Side-chain choices in a minibinder for a DUF448 protein

The target is a DUF448 domain-containing protein from Chloroflexota.

Target sequence: MSDVKAKGEAHGCIVCGRLYQLYVVHDSQGRYVGSKVMSAGGKEVKGYGRPLVACERHSKEEIERAVNRVYGKQKEEDD

Starting binder sequence: SLEDLSREEKKQLAEEYVKELTDENLAEAEREGDEAAKAEVERKGKRARKRAEKLLEEGKSIEEILDEVFDIFSQ

Predicted starting complex, target first:
Amino acid sequence: MSDVKAKGEAHGCIVCGRLYQLYVVHDSQGRYVGSKVMSAGGKEVKGYGRPLVACERHSKEEIERAVNRVYGKQKEEDD
Amino acid sequence: SLEDLSREEKKQLAEEYVKELTDENLAEAEREGDEAAKAEVERKGKRARKRAEKLLEEGKSIEEILDEVFDIFSQ
């Protein structure tokens, strides 16, 4: 059994595709816990149970539309 | 959520984050053969470790801690 696992991964902005380096964290059972953007200009998109990122300049509405486009309609809470 | 991690897990995460940033910046300095940059990266790494420890003791959020660590390497 291992402790929490963290590693750097490259992820594209969900809106425009610009790449950001994310520090992605999983628990000892391999479940996604959270991530942190390591590149300037990007922000984590939370609430979807996976490592998502967007440029800081995109609006909340643009980001939500992009997530729905890629992953379909979400029924989860929009915090 | 990163905030759901235990205090010890947050400490481990912050330490690993500092190491990842240090290693990345050292690799870049090594490719450029810039010895002054290497020394500066090492100083930033030590400062970032101390800052992260202090913020953990103060009960700051892990996301705030990681932000401050990142900012040190951006100076």

All structures and binding rankings here come from computation, not from measurement.

The first design puts tyrosine in place of Leu13 and phenylalanine in place of Glu20, both in the binder's first helix. Leu13 rests on the target's Tyr23 and Val25, while Glu20 only grazes Tyr23. The pair ranks worse than the starting sequence, which remains the baseline. No reliable binding pose emerges, and neither mutation can be blamed alone.

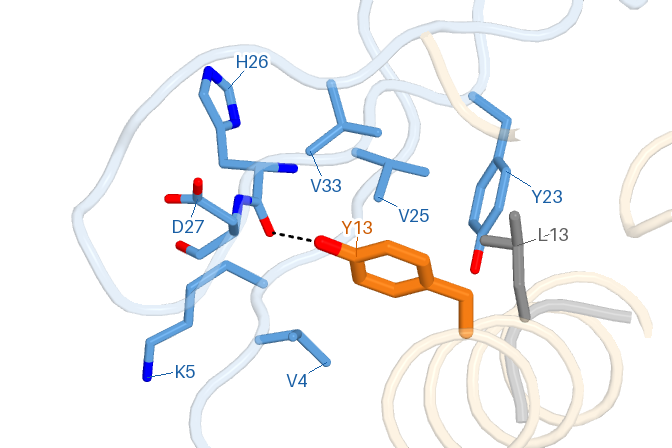
Tyrosine (orange) in place of Leu13 (gray), with target residues in blue, including Val4, Tyr23 and Val25. These views use one predicted model apiece and draw its polar contacts as dashes; some don't hold up in repeat predictions, and the text doesn't count them.

Asparagine in place of Glu16 shortens a first-helix side chain that lies at the edge of contact with target Ala6 and Tyr23. The ranking is essentially unchanged, and the baseline stays. Asn16 forms a hydrogen bond to Tyr23, which by itself seems to add little.

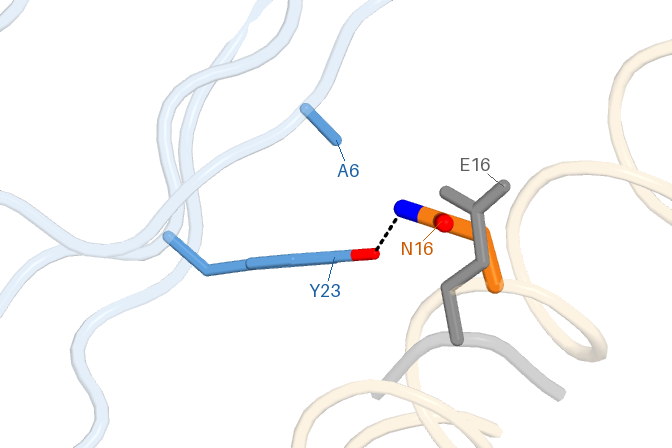
Asparagine in place of Glu16, beside target Ala6 and Tyr23.

Farther along that helix, methionine goes in place of Glu24, which only brushes target Met38. This design ranks better and becomes the baseline. Met24 lies against target Gln21 and Met38, and its flexible, nonpolar chain probably suits that surface better than a carboxylate does. Nearby, the binder's Tyr17 trades its backbone hydrogen bond to target Tyr23 for contacts with Lys36 and the backbone of Val37.

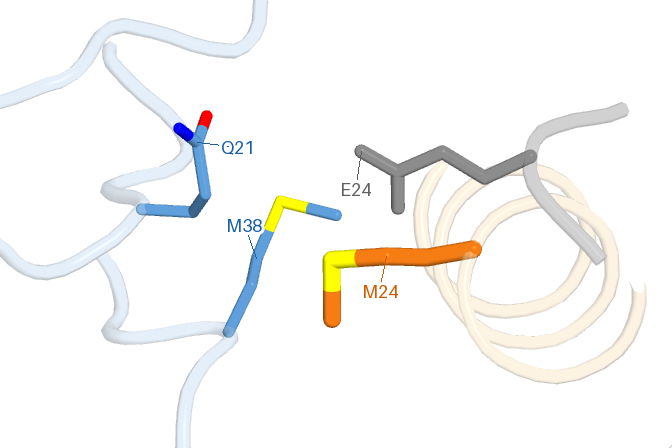
Methionine in place of Glu24, with target Gln21 and Met38.

In the binder's N-terminal loop, threonine in place of Leu2 alters a residue that sits against target Val25 and Gly34. The result ranks far worse, and the binder can no longer be placed with confidence. Threonine may be too short and polar to cover this nonpolar patch.

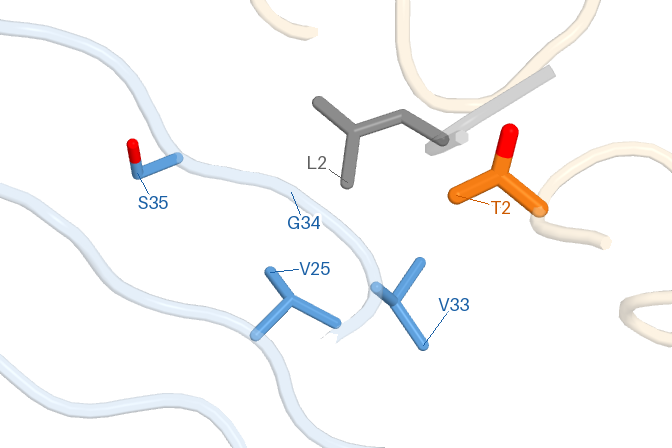
Threonine in place of Leu2, near target Val25, Val33 and Gly34.

The next design has glutamine in place of Leu66, a third-helix residue that leans on target Lys36. It ranks worse than the baseline. Gln66 still meets the lysine, but the binder's Glu63 loses its salt bridge to it. Much of a lysine side chain is hydrocarbon, which leucine plausibly covers better than an amide can.

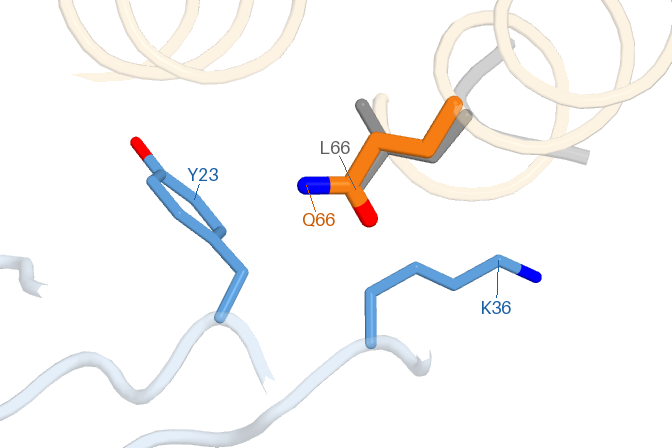
Glutamine in place of Leu66, with target Tyr23 and Lys36.

Two mutations then come together, isoleucine in place of Leu13 and glutamate in place of Asp67. Leu13 contacts target Tyr23 and Val25, and Asp67, in the third helix, forms a salt bridge with target Lys36. The combination ranks worse. The binder shifts, Ile13 settles against target Val4, Ala6 and Val25, and Glu67 scarcely reaches Lys36. Hydrogen bonds to the target backbone at Val33 and Val37 also disappear. Both mutations preserve chemical class, so shape or length is the likely problem, at either position or both.

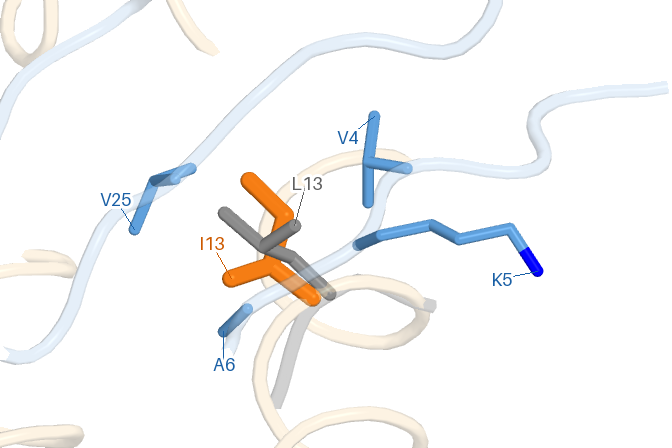
Isoleucine in place of Leu13, near target Val4, Ala6 and Val25, with the old binder superimposed on the new pose.

Tyrosine in place of Asp67 changes only that salt-bridge partner of target Lys36. This ranks far worse, with no dependable pose. Loss of the negative charge, the bulk of the ring, or both could be responsible.

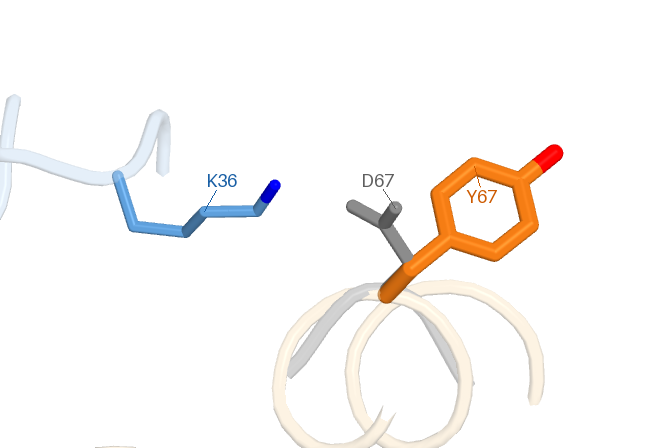
Tyrosine in place of Asp67, beside target Lys36, with the variant superimposed on the earlier pose.

Phenylalanine in place of Glu20 now appears alone, in a baseline where the glutamate touches target Met38. The design ranks about level and is not kept. Phe20 reaches target Gly8, Tyr23 and Met38, but the binder's Leu13 and Tyr17 give up contacts, perhaps cancelling the gain. This points to Tyr13 as the likelier liability in the first design, although the baselines differ.

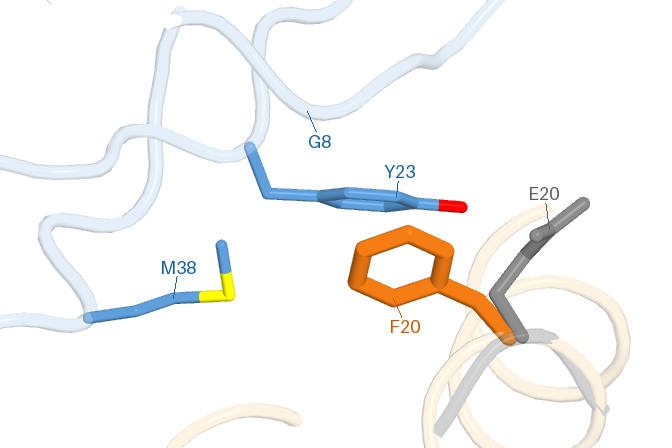
Phenylalanine in place of Glu20, with target Gly8, Tyr23 and Met38 and the old binder overlaid on the new pose.

Threonine in place of Gln12 replaces a first-helix residue that hydrogen-bonds to target Ser2. The ranking hardly moves, so the baseline stands. Thr12 makes only glancing contact with the serine, suggesting that the bond to this target loop is dispensable.

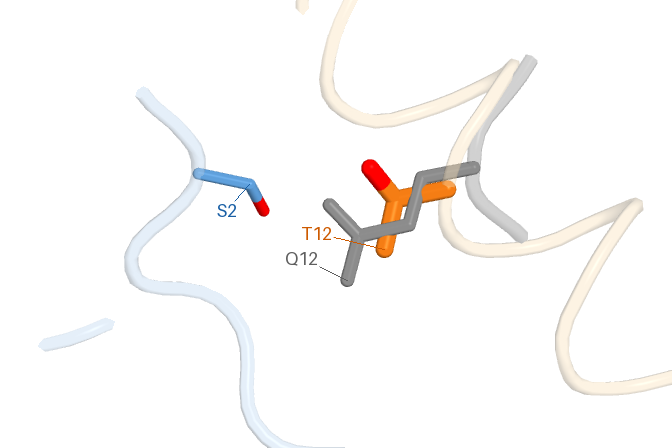
Threonine in place of Gln12, next to target Ser2.

Another design sets tryptophan in place of Leu13, over target Tyr23 and Val25. It ranks far worse. The prediction gives no trustworthy pose, but together with the tyrosine variant, the result suggests too little room here for a large aromatic ring.

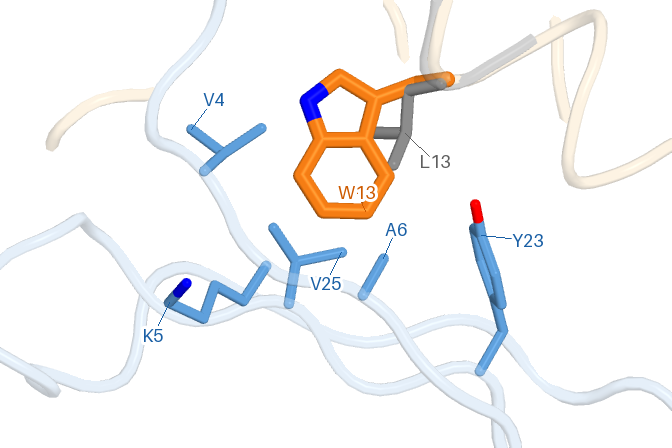
Tryptophan in place of Leu13, near target Val4, Tyr23 and Val25, with the variant overlaid on the earlier pose.

Back in the N-terminal loop, methionine goes in place of Leu2, the residue covering target Val25 and Gly34. The design ranks far better, and Met2 joins Met24 in the baseline. Met2 lies on target Val33, while the binder's Leu13 exchanges its packing against target Tyr23 for a backbone hydrogen bond to it and picks up Val4. A long, unbranched nonpolar chain may let this end of the binder settle more comfortably, which would also fit the poor showing of threonine.

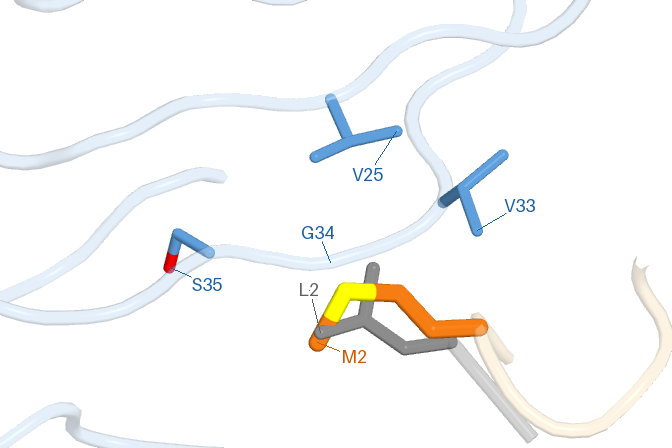
Methionine in place of Leu2, with target Val25, Val33 and Gly34.

Glycine in place of both Glu9 and Asp67 removes a first-helix side chain that rests on target Val4 and the third-helix carboxylate paired with target Lys36. The double mutant ranks far worse. Neither glycine makes more than faint contact with its former partner, and glycine also tends to destabilize helices. Either effect could matter, at either position.

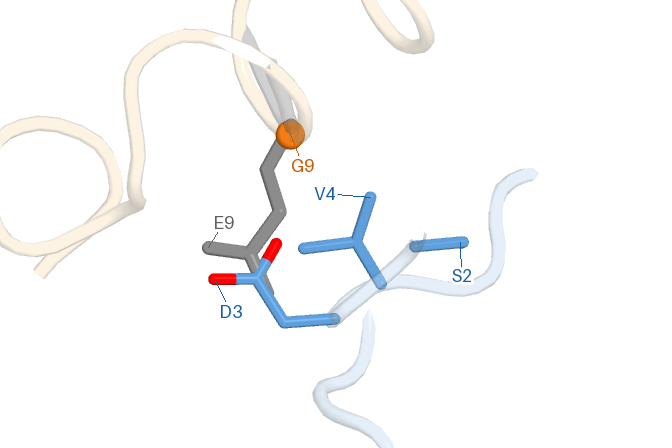
Glycine in place of Glu9, near target Ser2, Asp3 and Val4.

Asparagine in place of Glu16 returns, now with aspartate in place of Glu63. Glu16 skims target Ala6 and Tyr23, and Glu63, in the third helix, forms salt bridges with target Lys36 and Lys46. The pair ranks better, and both mutations enter the baseline. Asn16 hydrogen-bonds to Tyr23 and the backbone of Ala6. Asp63 keeps both salt bridges despite lying near the like-charged target Glu44, and the binder's Leu66 gains contact with Tyr23. Asn16 alone made little difference on an earlier baseline, so the gain may come from Asp63, from the pairing, or from Asn16 in its new setting.

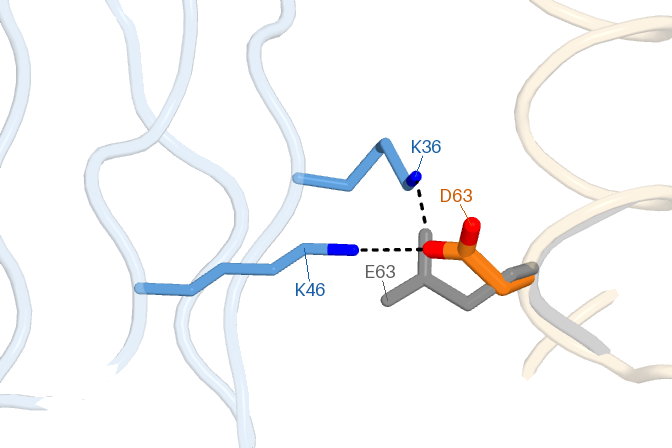
Aspartate in place of Glu63, with target Lys36 and Lys46.

Methionine in place of Leu13 alters a residue that now sits on target Val4 and Val25 and hydrogen-bonds through its backbone to Tyr23. This design ranks far worse. Met13 keeps the hydrogen bond and the Val25 contact but moves from Val4 to Tyr23, which loses its contact with the binder's Leu66. These modest changes do not fully explain the drop, though the site appears to need leucine's shape as well as its hydrophobicity.

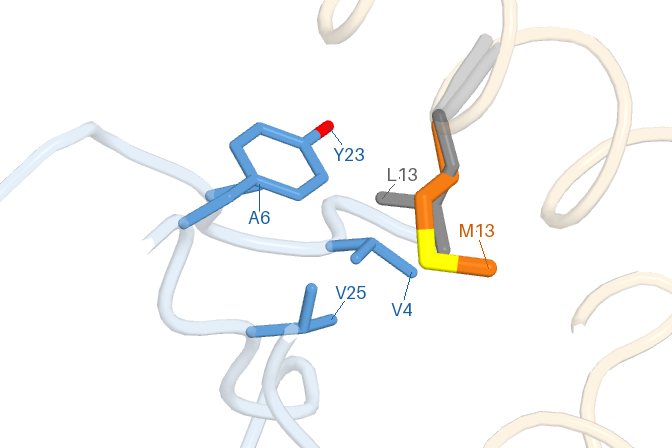
Methionine in place of Leu13, among target Val4, Ala6, Tyr23 and Val25.

With tyrosine in place of Leu21, a ring replaces a first-helix side chain lying against target Met38. The outcome is a far worse ranking. Tyr21 retains that contact and adds a hydrogen bond to the Met38 backbone, but the binder's Met24 loses its hold on Met38. The ring may crowd out a useful neighbor.

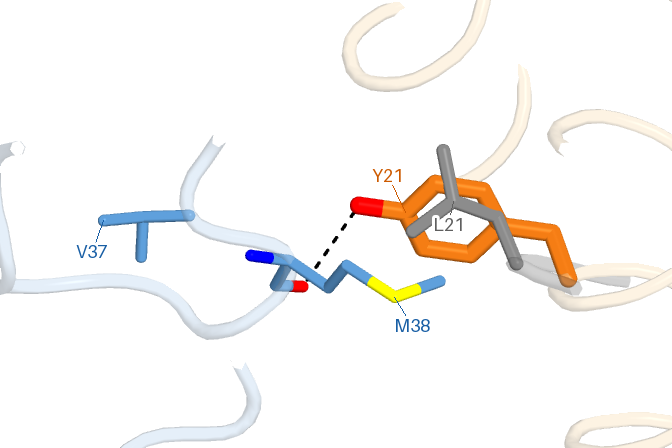
Tyrosine in place of Leu21, beside target Val37 and Met38.

Histidine in place of Glu20 is next combined with asparagine in place of Asp63. Glu20 is here only loosely in touch with target residues such as Tyr23 and Met38, whereas Asp63 pairs with Lys36 and Lys46. Together they rank worse. His20 makes closer contact with Tyr23 and Met38, but Asn63 forms neither salt bridge, and the binder's Asn16 loses its bond to target Ala6. The missing charge is a possible cause, though its effect is not isolated.

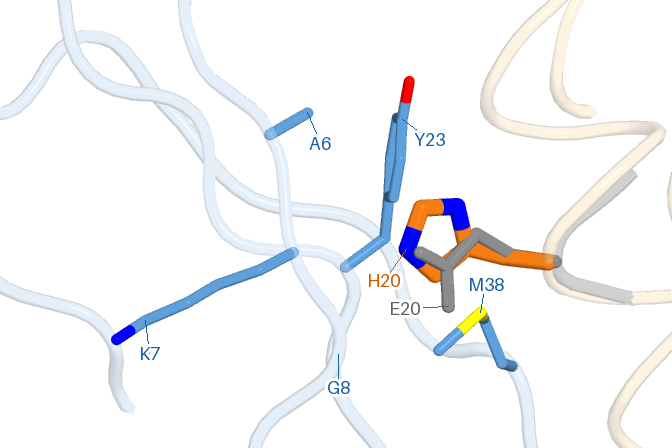
Histidine in place of Glu20, with target Ala6, Gly8, Tyr23 and Met38.

Isoleucine in place of Tyr17 changes a first-helix residue that lies against target Tyr23 and Lys36 and hydrogen-bonds to Tyr23 and the backbone of Val37. It ranks far worse. Ile17 contacts only target Ala6, and the binder's Leu13 and Asn16 lose their hydrogen bonds to the target as well. The tyrosine's ring and hydroxyl seem to anchor this whole stretch of helix.

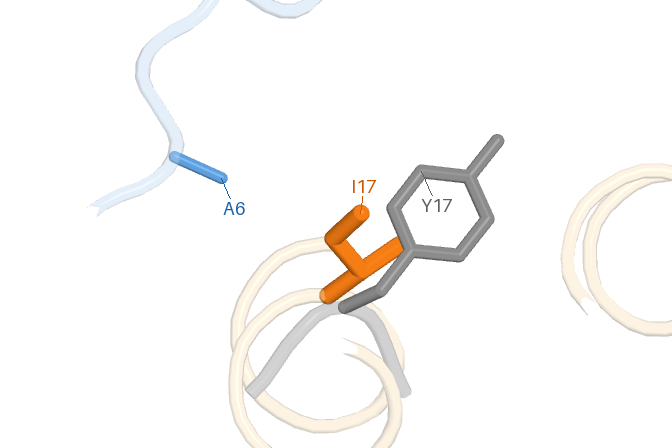
Isoleucine in place of Tyr17, near target Ala6, with the old binder superimposed on the new pose.

Histidine in place of Met24 and glutamine in place of Asp63 alter the residue on target Gln21 and Met38 and the one paired with Lys36 and Lys46. The design ranks on a par with the baseline, which is retained. His24 keeps both of methionine's contacts, Gln63 loses the salt bridges, and the binder's Phe70 gains contact with Lys36. A charge at position 63 thus appears not to be essential, although histidine could be offsetting its loss.

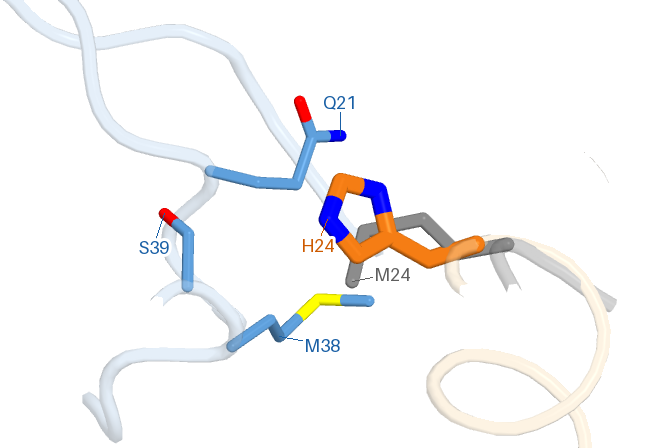
Histidine in place of Met24, with target Gln21, Met38 and Ser39.

The best design overall carries Met2, Asn16, Met24 and Asp63. It ranks far better than the starting binder, and its interface is predicted with confidence.

Its sequence is: SMEDLSREEKKQLAENYVKELTDMNLAEAEREGDEAAKAEVERKGKRARKRAEKLLEEGKSIDEILDEVFDIFSQ

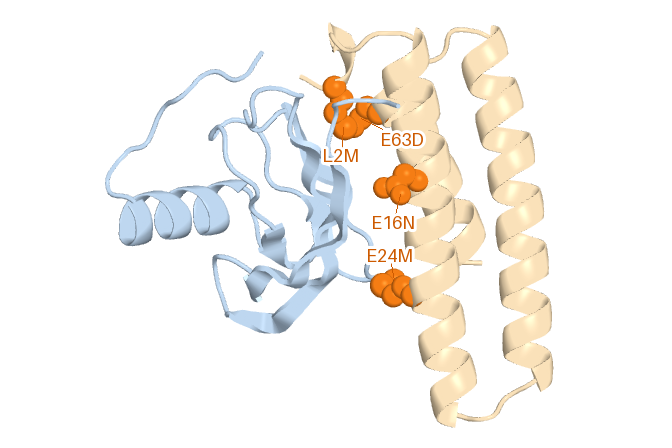
The final complex, with the target in pale blue, the binder in pale orange and the side chains that differ from the start as orange spheres.

The predictions favor a binder that covers the target's strands with well-fitted, largely nonpolar side chains. Methionine suits binder position 2, over target Val33 and Gly34, and leucine suits position 13, against Val4 and Val25. Tyrosine at position 17 links target Tyr23, Lys36 and Val37, with asparagine at 16 offering hydrogen bonds alongside it. The binder's Leu21, Met24 and Phe70 gather around target Met38. At target Lys36, the preferred partners are leucine at 66 and aspartate at 67, with less certain support for aspartate at 63.

The predictions disfavor aromatic rings at positions 13, 21 and 67, polar replacements such as threonine at 2 or glutamine at 66, and isoleucine at 17. At position 13 even methionine is a poor substitute for leucine, whereas positions 12 and 20 show some tolerance. An added contact or hydrogen bond is expected to do little for binding if it costs neighboring residues their own.